A tryptophan on a helix of the target, the CTO1 family protein C17G9.12c from Schizosaccharomyces pombe, sits at the heart of this binding site. The binder is a nanobody that approaches it with its CDR2 and CDR3 loops.

Target sequence: MLYIVDFDETITTYDTIHLLAEAVNKPEEWSVISDKYWQEYLAWREALPHSTTLTSYLPLLGGSRYLEEASIKRIEKSQYFSGLSEGALDNIVQLITLRAGFVEFINALVPDLRVSKTIFHVLSVNWSARVIEQTLLHHTDLTADLLCVHANDFDFDTSTNTTNGRILARNASSLLMNSTDKVREFRRIVQTDAVSSPLNVVYIGDSPTDFGCLQISPISILMRSNQKYYDILSRFEDVQLVDISEFPVQKAVPGKKIIYTCSDWCAIQKAFLA

Starting nanobody: QWQLVESGGGLVQAGGSLRLSCTASGFTFSNYAMAWYRQTAGNEREWVAFIGTAGDTTYAKSVKGRFTISRDNAKNTVYLQMNSLKPEDTAVYYCATSSYYGPGSHFDYWGQGTPVTVSS

A model of the two together, with the target as the first chain:
Amino acid sequence: MLYIVDFDETITTYDTIHLLAEAVNKPEEWSVISDKYWQEYLAWREALPHSTTLTSYLPLLGGSRYLEEASIKRIEKSQYFSGLSEGALDNIVQLITLRAGFVEFINALVPDLRVSKTIFHVLSVNWSARVIEQTLLHHTDLTADLLCVHANDFDFDTSTNTTNGRILARNASSLLMNSTDKVREFRRIVQTDAVSSPLNVVYIGDSPTDFGCLQISPISILMRSNQKYYDILSRFEDVQLVDISEFPVQKAVPGKKIIYTCSDWCAIQKAFLA
Amino acid sequence: QWQLVESGGGLVQAGGSLRLSCTASGFTFSNYAMAWYRQTAGNEREWVAFIGTAGDTTYAKSVKGRFTISRDNAKNTVYLQMNSLKPEDTAVYYCATSSYYGPGSHFDYWGQGTPVTVSS
């Protein structure tokens, strides 16, 4: 089984990106950056046409790329994330809580990970692959050789051993900012690691940045972090939402993508590792 | 614990006015942008208005020129002044904020909503 998994609100209980901004502790400077992003996001969102299918919705989500790039450029130009030490980033790990059942699930996978029966990847739009890696290594039996994180990361100035204010892609061809970027990297992961069959690929995510991967993965799981994301998917004519306790579905509706749903990792473990 | 509480909804005749309030607690209100959304039965929540931390405002096309968003940081309160109300403005109105910012960001903290009915 090849697992490709979102981080924020899928592995973690809550979003962790804001913890990165709080670690800098310049809330007035951050507010200027974030206000501009929200103004652009809301204007873009209001202009979106209505969609009745996931297939027609996904290209619209891709249209956010320009405003996401503008946001990263504003962050870099302001130098907001300049001067963070490794210790400052590692302190963020202490604030992160993991969703119920994840530690048990991943620790049960470790024997199969060591012999390459199973492969585990994180695919995230987060800005710190370091924080993702340190969270997983600290809380689980994973070792660095068993874990691959595809995300963005802070670049370091080697002369000061602190961040230089830039955000770069880590284990990805370019920055990961939206659903289209996640699909691009999902396909690269599958091409590299799918040595047996595409039917052994599982994608797990919680939010619209995951919707592209949820559509194309052979096995797709929505972690129910927020009822509004469930409600969005439930309205699409080409989607069938099924509780993970019914895995595998034997009576798929023609023309509909099956997306399994769950609220925690205990349900995933029962379905896959029983 | 982040909390938002709306008030001021009610029944009003078309052409009338109403002022909504949303009181925030559990976070440093002045550091976060605020928004108003509305929802009619069977539909997704629709963005109405936005106010940034510096007071910059943006409005949905359907309300621009009729609605005014404002904030009072001393009272931890955001307001929506609704003028020239139309029957199409009938909805449950929600205030919202977000604890984070980044790719795929969404408003993730909401009030309970305050119902507004505009009669013809």

The tryptophan is target Trp38, initially surrounded by binder Phe50, Ser98, Ser105 and Phe107. Numbering runs sequentially along each chain, without an antibody scheme. Every structure described here, like every gain, loss or tie, is estimated by computation rather than measured.

## Design 1

What does T53R do in CDR2? It is predicted to be neutral, so the starting design remains the incumbent, the best so far. Binder Thr53 hydrogen-bonds to target Asp35 through both side chain and backbone. Arginine keeps the backbone bond, but its side chain bonds instead to target Ser31 and the backbone of Pro27, apparently an even trade.

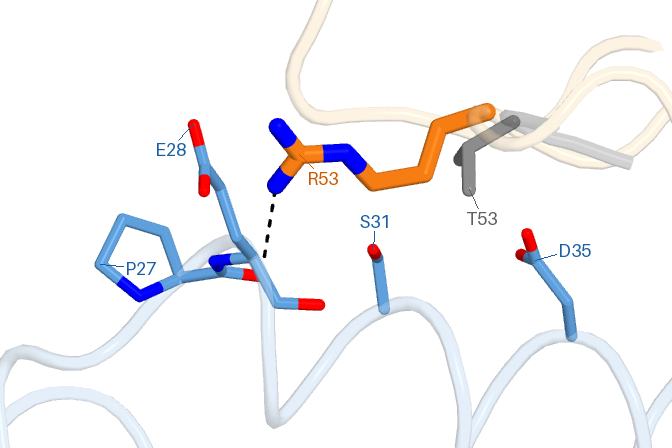
T53R beside target Pro27, Glu28, Ser31 and Asp35, with the old side chain gray, the new one orange and target residues blue. In every panel, a dashed line is a polar contact in that particular model; some don't hold up in repeat predictions, and the text doesn't count them.

## Design 2

How do S99R and F107Y fare together in CDR3? The pair is computed to be strongly favorable and is carried forward. Binder Ser99 only grazes target His18, whereas Arg99 hydrogen-bonds to target Ser31 and the backbone of Pro27. Binder Phe107 lies against target Trp38 and Leu42, but Tyr107, in a shifted pose, hydrogen-bonds to target Asp15 and His18, polar partners that suit a hydroxyl. This design alone cannot divide the credit.

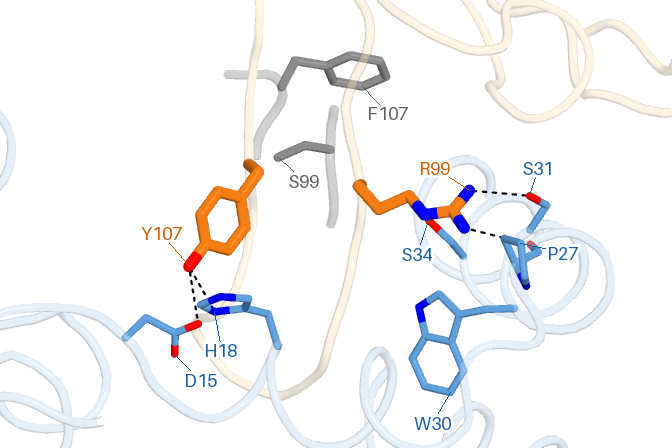
F107Y and S99R near target Asp15, His18, Pro27 and Ser31, with the old binder laid onto the new pose.

## Design 3

What follows from S98H and Y101W, both in CDR3? They are predicted to be slightly beneficial and join the incumbent. Binder His98 touches target Trp38, as the serine does. Binder Trp101 retains the tyrosine's contacts with target His18, Ala21 and Trp30 and extends to Glu22. Broader coverage by either ring could account for the gain.

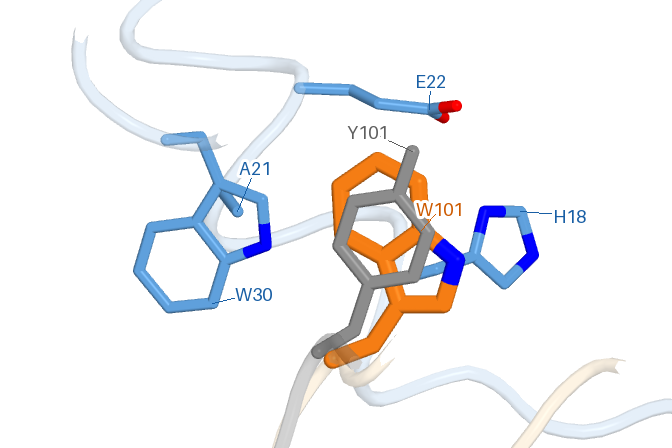
Y101W among target His18, Ala21, Glu22 and Trp30.

## Design 4

What happens when R99S restores the original serine? The predicted effect is neutral, and Arg99 stays. The arginine's hydrogen bond to target Ser31 gives way to a backbone bond with target Trp38. Since arginine is dispensable here, Tyr107 is the likelier source of the large gain in design 2.

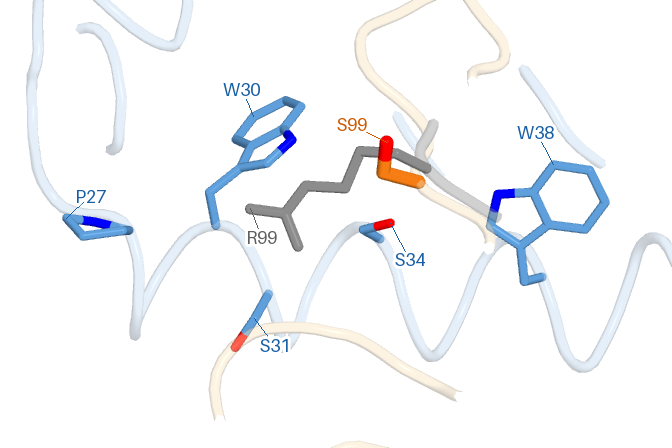
R99S with target Ser31, Ser34 and Trp38.

## Design 5

Does A54R in CDR2, combined with W101Y, make a difference? The combination is predicted to be neutral and is set aside. Binder position 54 stays peripheral, with arginine only skimming target Val32 and Asp35. Binder Tyr101 gives up target Glu22 but still meets His18, Ala21 and Trp30, suggesting that the smaller ring covers the essentials.

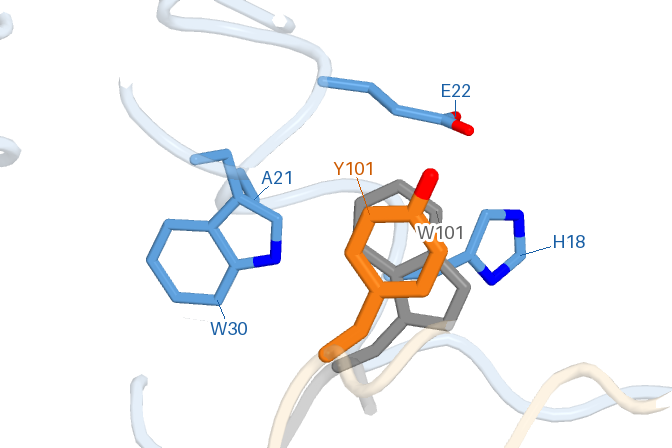
W101Y against target His18, Ala21, Glu22 and Trp30.

## Design 6

What if A33N in CDR1 accompanies A54R and W101Y? This too is computed to be neutral, leaving the incumbent in place. Binder Asn33 merely brushes target Ser34, Asp35 and Trp38, while binder Arg54 rests on target Val32. Binder Tyr101 keeps target His18 but exchanges Ala21, Glu22 and Trp30 for Asp15 and Ile17, so the ring seems to have an alternative seat.

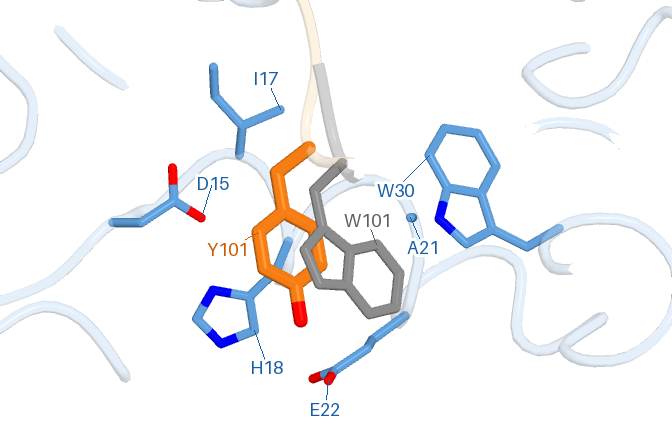
W101Y with target Asp15, Ile17, His18, Ala21, Glu22 and Trp30.

## Design 7

How does CDR3 respond to W101Y, D108Q and Y109H? The prediction is neutral, and none is retained. Binder Asp108 forms a salt bridge with target Lys228, whereas the uncharged glutamine leans on target Trp38, perhaps in compensation. Binder Tyr101 again loses target Glu22, and neither residue at binder position 109 makes a lasting contact.

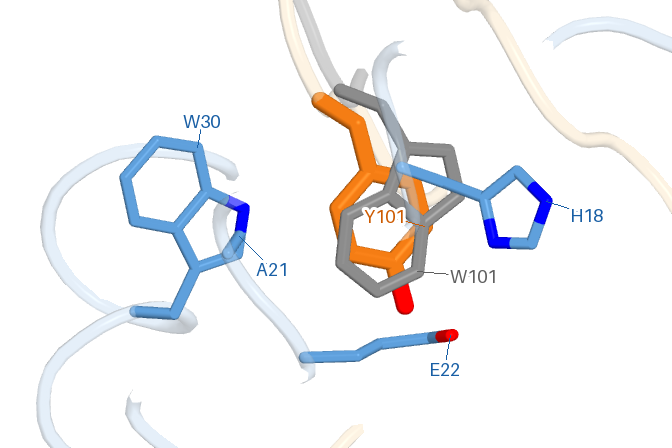
W101Y beside target His18, Ala21, Glu22 and Trp30.

## Design 8

What comes of G102V in the middle of CDR3? It is predicted to be strongly deleterious and is dropped. Binder Gly102 scarcely meets target Ile17, Glu68 and Trp127. Valine presses against Ile17 and Trp127, and the pose shifts: binder Arg99 loses its bond to target Ser31, and binder Tyr100 leaves target Trp30 for His18. The loop probably needs glycine's small size or backbone freedom more than added hydrophobic contact.

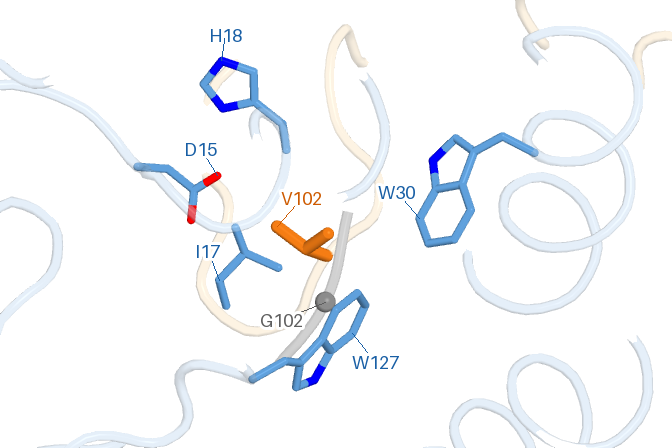
G102V near target Ile17, His18, Trp30 and Trp127.

## Design 9

What does A33N do by itself? It is computed to be slightly favorable and enters the incumbent. Binder Ala33 hardly reaches target Asp35, but the asparagine amide hydrogen-bonds to it, while binder Thr53 loses some contact with that aspartate. The new bond plausibly explains the gain, and it is absent from the neutral design 6, which also carries Asn33.

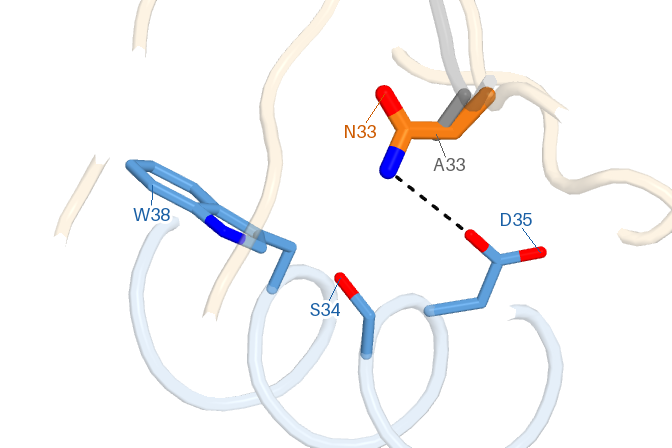
A33N next to target Ser34, Asp35 and Trp38.

## Design 10

Where do N33A, W101Y and Y109L lead? Together they are computed to be unfavorable, so the incumbent stands. Binder Ala33 cannot keep the hydrogen bond to target Asp35, and binder Tyr101 loses target Ala21 and Glu22. Binder His106 also lets go of target Tyr37. Leu109, like the binder tyrosine it replaces, has no stable partner on the target, so any effect it has is presumably indirect.

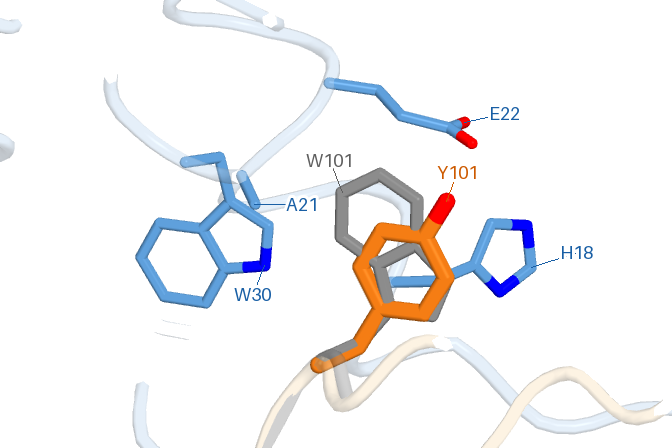
W101Y alongside target His18, Ala21, Glu22 and Trp30.

## Design 11

And if N33A and W101Y come with D108E? This set is predicted to be neutral and is not adopted. The bond to target Asp35 and the contact with Glu22 disappear again, but binder Glu108 settles against target Trp38, which the shorter aspartate only grazes. Either that contact compensates or Leu109 is the liability in design 10.

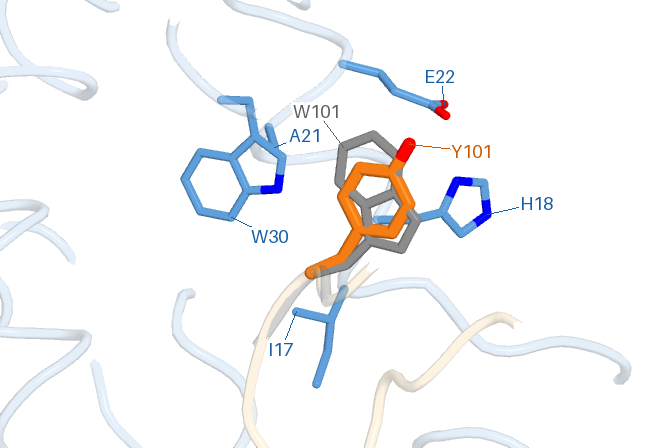
W101Y amid target Ile17, His18, Ala21, Glu22 and Trp30.

## Design 12

What is the effect of R99T alone? The substitution is predicted to be deleterious, and Arg99 remains. Threonine trades the bond to target Ser31 for a backbone bond to Trp38, but serine makes that same trade harmlessly in design 4. Threonine's branched side chain may instead disturb its neighbours, since binder Asn33 loses its bond to target Asp35, and binder Tyr100 its backbone bond to target Ser34.

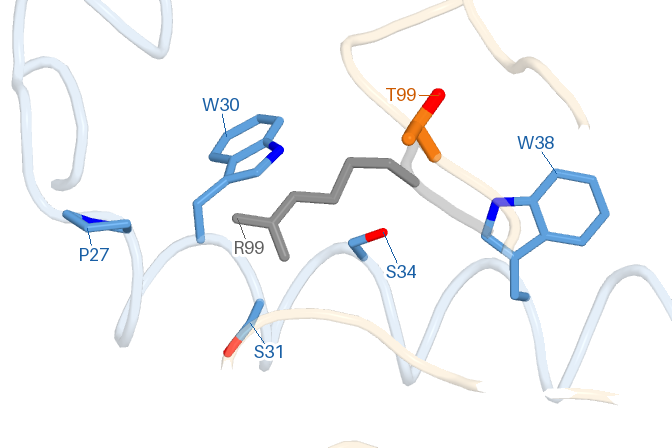
R99T near target Ser31, Ser34 and Trp38.

## Design 13

How do N33A and W101Y behave with D108Q? The computed result is neutral, and the incumbent is unchanged. As in design 11, binder Ala33 forfeits the bond to target Asp35 and binder Tyr101 the contact with target Glu22. Binder Gln108 meets target Trp38 much as glutamate does, suggesting that charge matters little here.

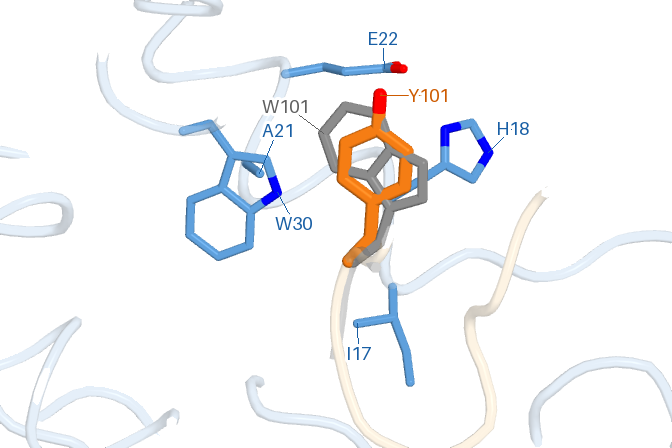
W101Y with target Ile17, His18, Ala21, Glu22 and Trp30.

## Design 14

What do R99S and D108V do together? They are predicted to be neutral, and neither is kept. Binder Ser99 again replaces the bond to target Ser31 with a backbone bond to Trp38. Binder Val108 makes closer contact with that tryptophan than aspartate does, a reasonable nonpolar match that brings no net advantage in this pairing.

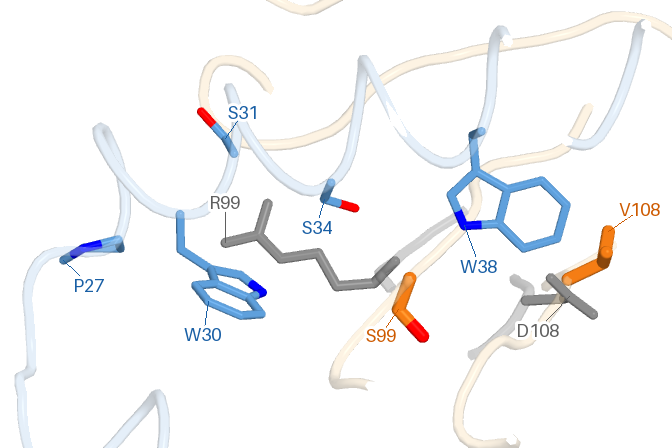
R99S and D108V beside target Ser31, Ser34 and Trp38.

## What the target wants

The best overall is design 9, which carries A33N, S98H, S99R, Y101W and F107Y. It is computed to be far more favorable than the start, and its interface is modelled with confidence.

Final nanobody: QWQLVESGGGLVQAGGSLRLSCTASGFTFSNYNMAWYRQTAGNEREWVAFIGTAGDTTYAKSVKGRFTISRDNAKNTVYLQMNSLKPEDTAVYYCATHRYWGPGSHYDYWGQGTPVTVSS

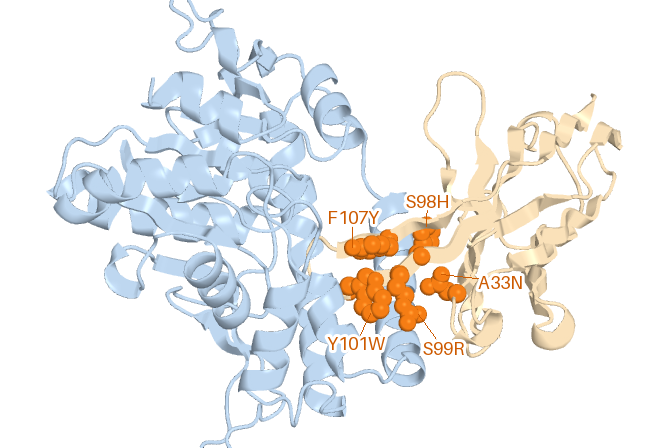
The whole final complex, with the target pale blue, the binder pale orange and the side chains that differ from the start as orange spheres.

The predictions favor an aromatic CDR3 that can also hydrogen-bond. At binder position 107 they point to tyrosine, bonding to target Asp15 and lying against His18. Binder position 101 suits tryptophan or tyrosine against target His18 and Trp30. Asparagine at binder position 33 adds a little when it bonds to target Asp35.

Binder Phe50, His98 and His106 surround target Trp38, binder Tyr100 spans target Trp30, Tyr37 and Trp127, and binder Trp47 covers target Leu42, although none of these is tested alone.

Binder position 108 appears to tolerate acidic, amide and nonpolar side chains, while position 99 accepts arginine or serine. The predictions disfavor threonine at 99 and the combination of N33A, W101Y and Y109L. Most strongly, they favor keeping binder Gly102 over a valine that shifts the pose.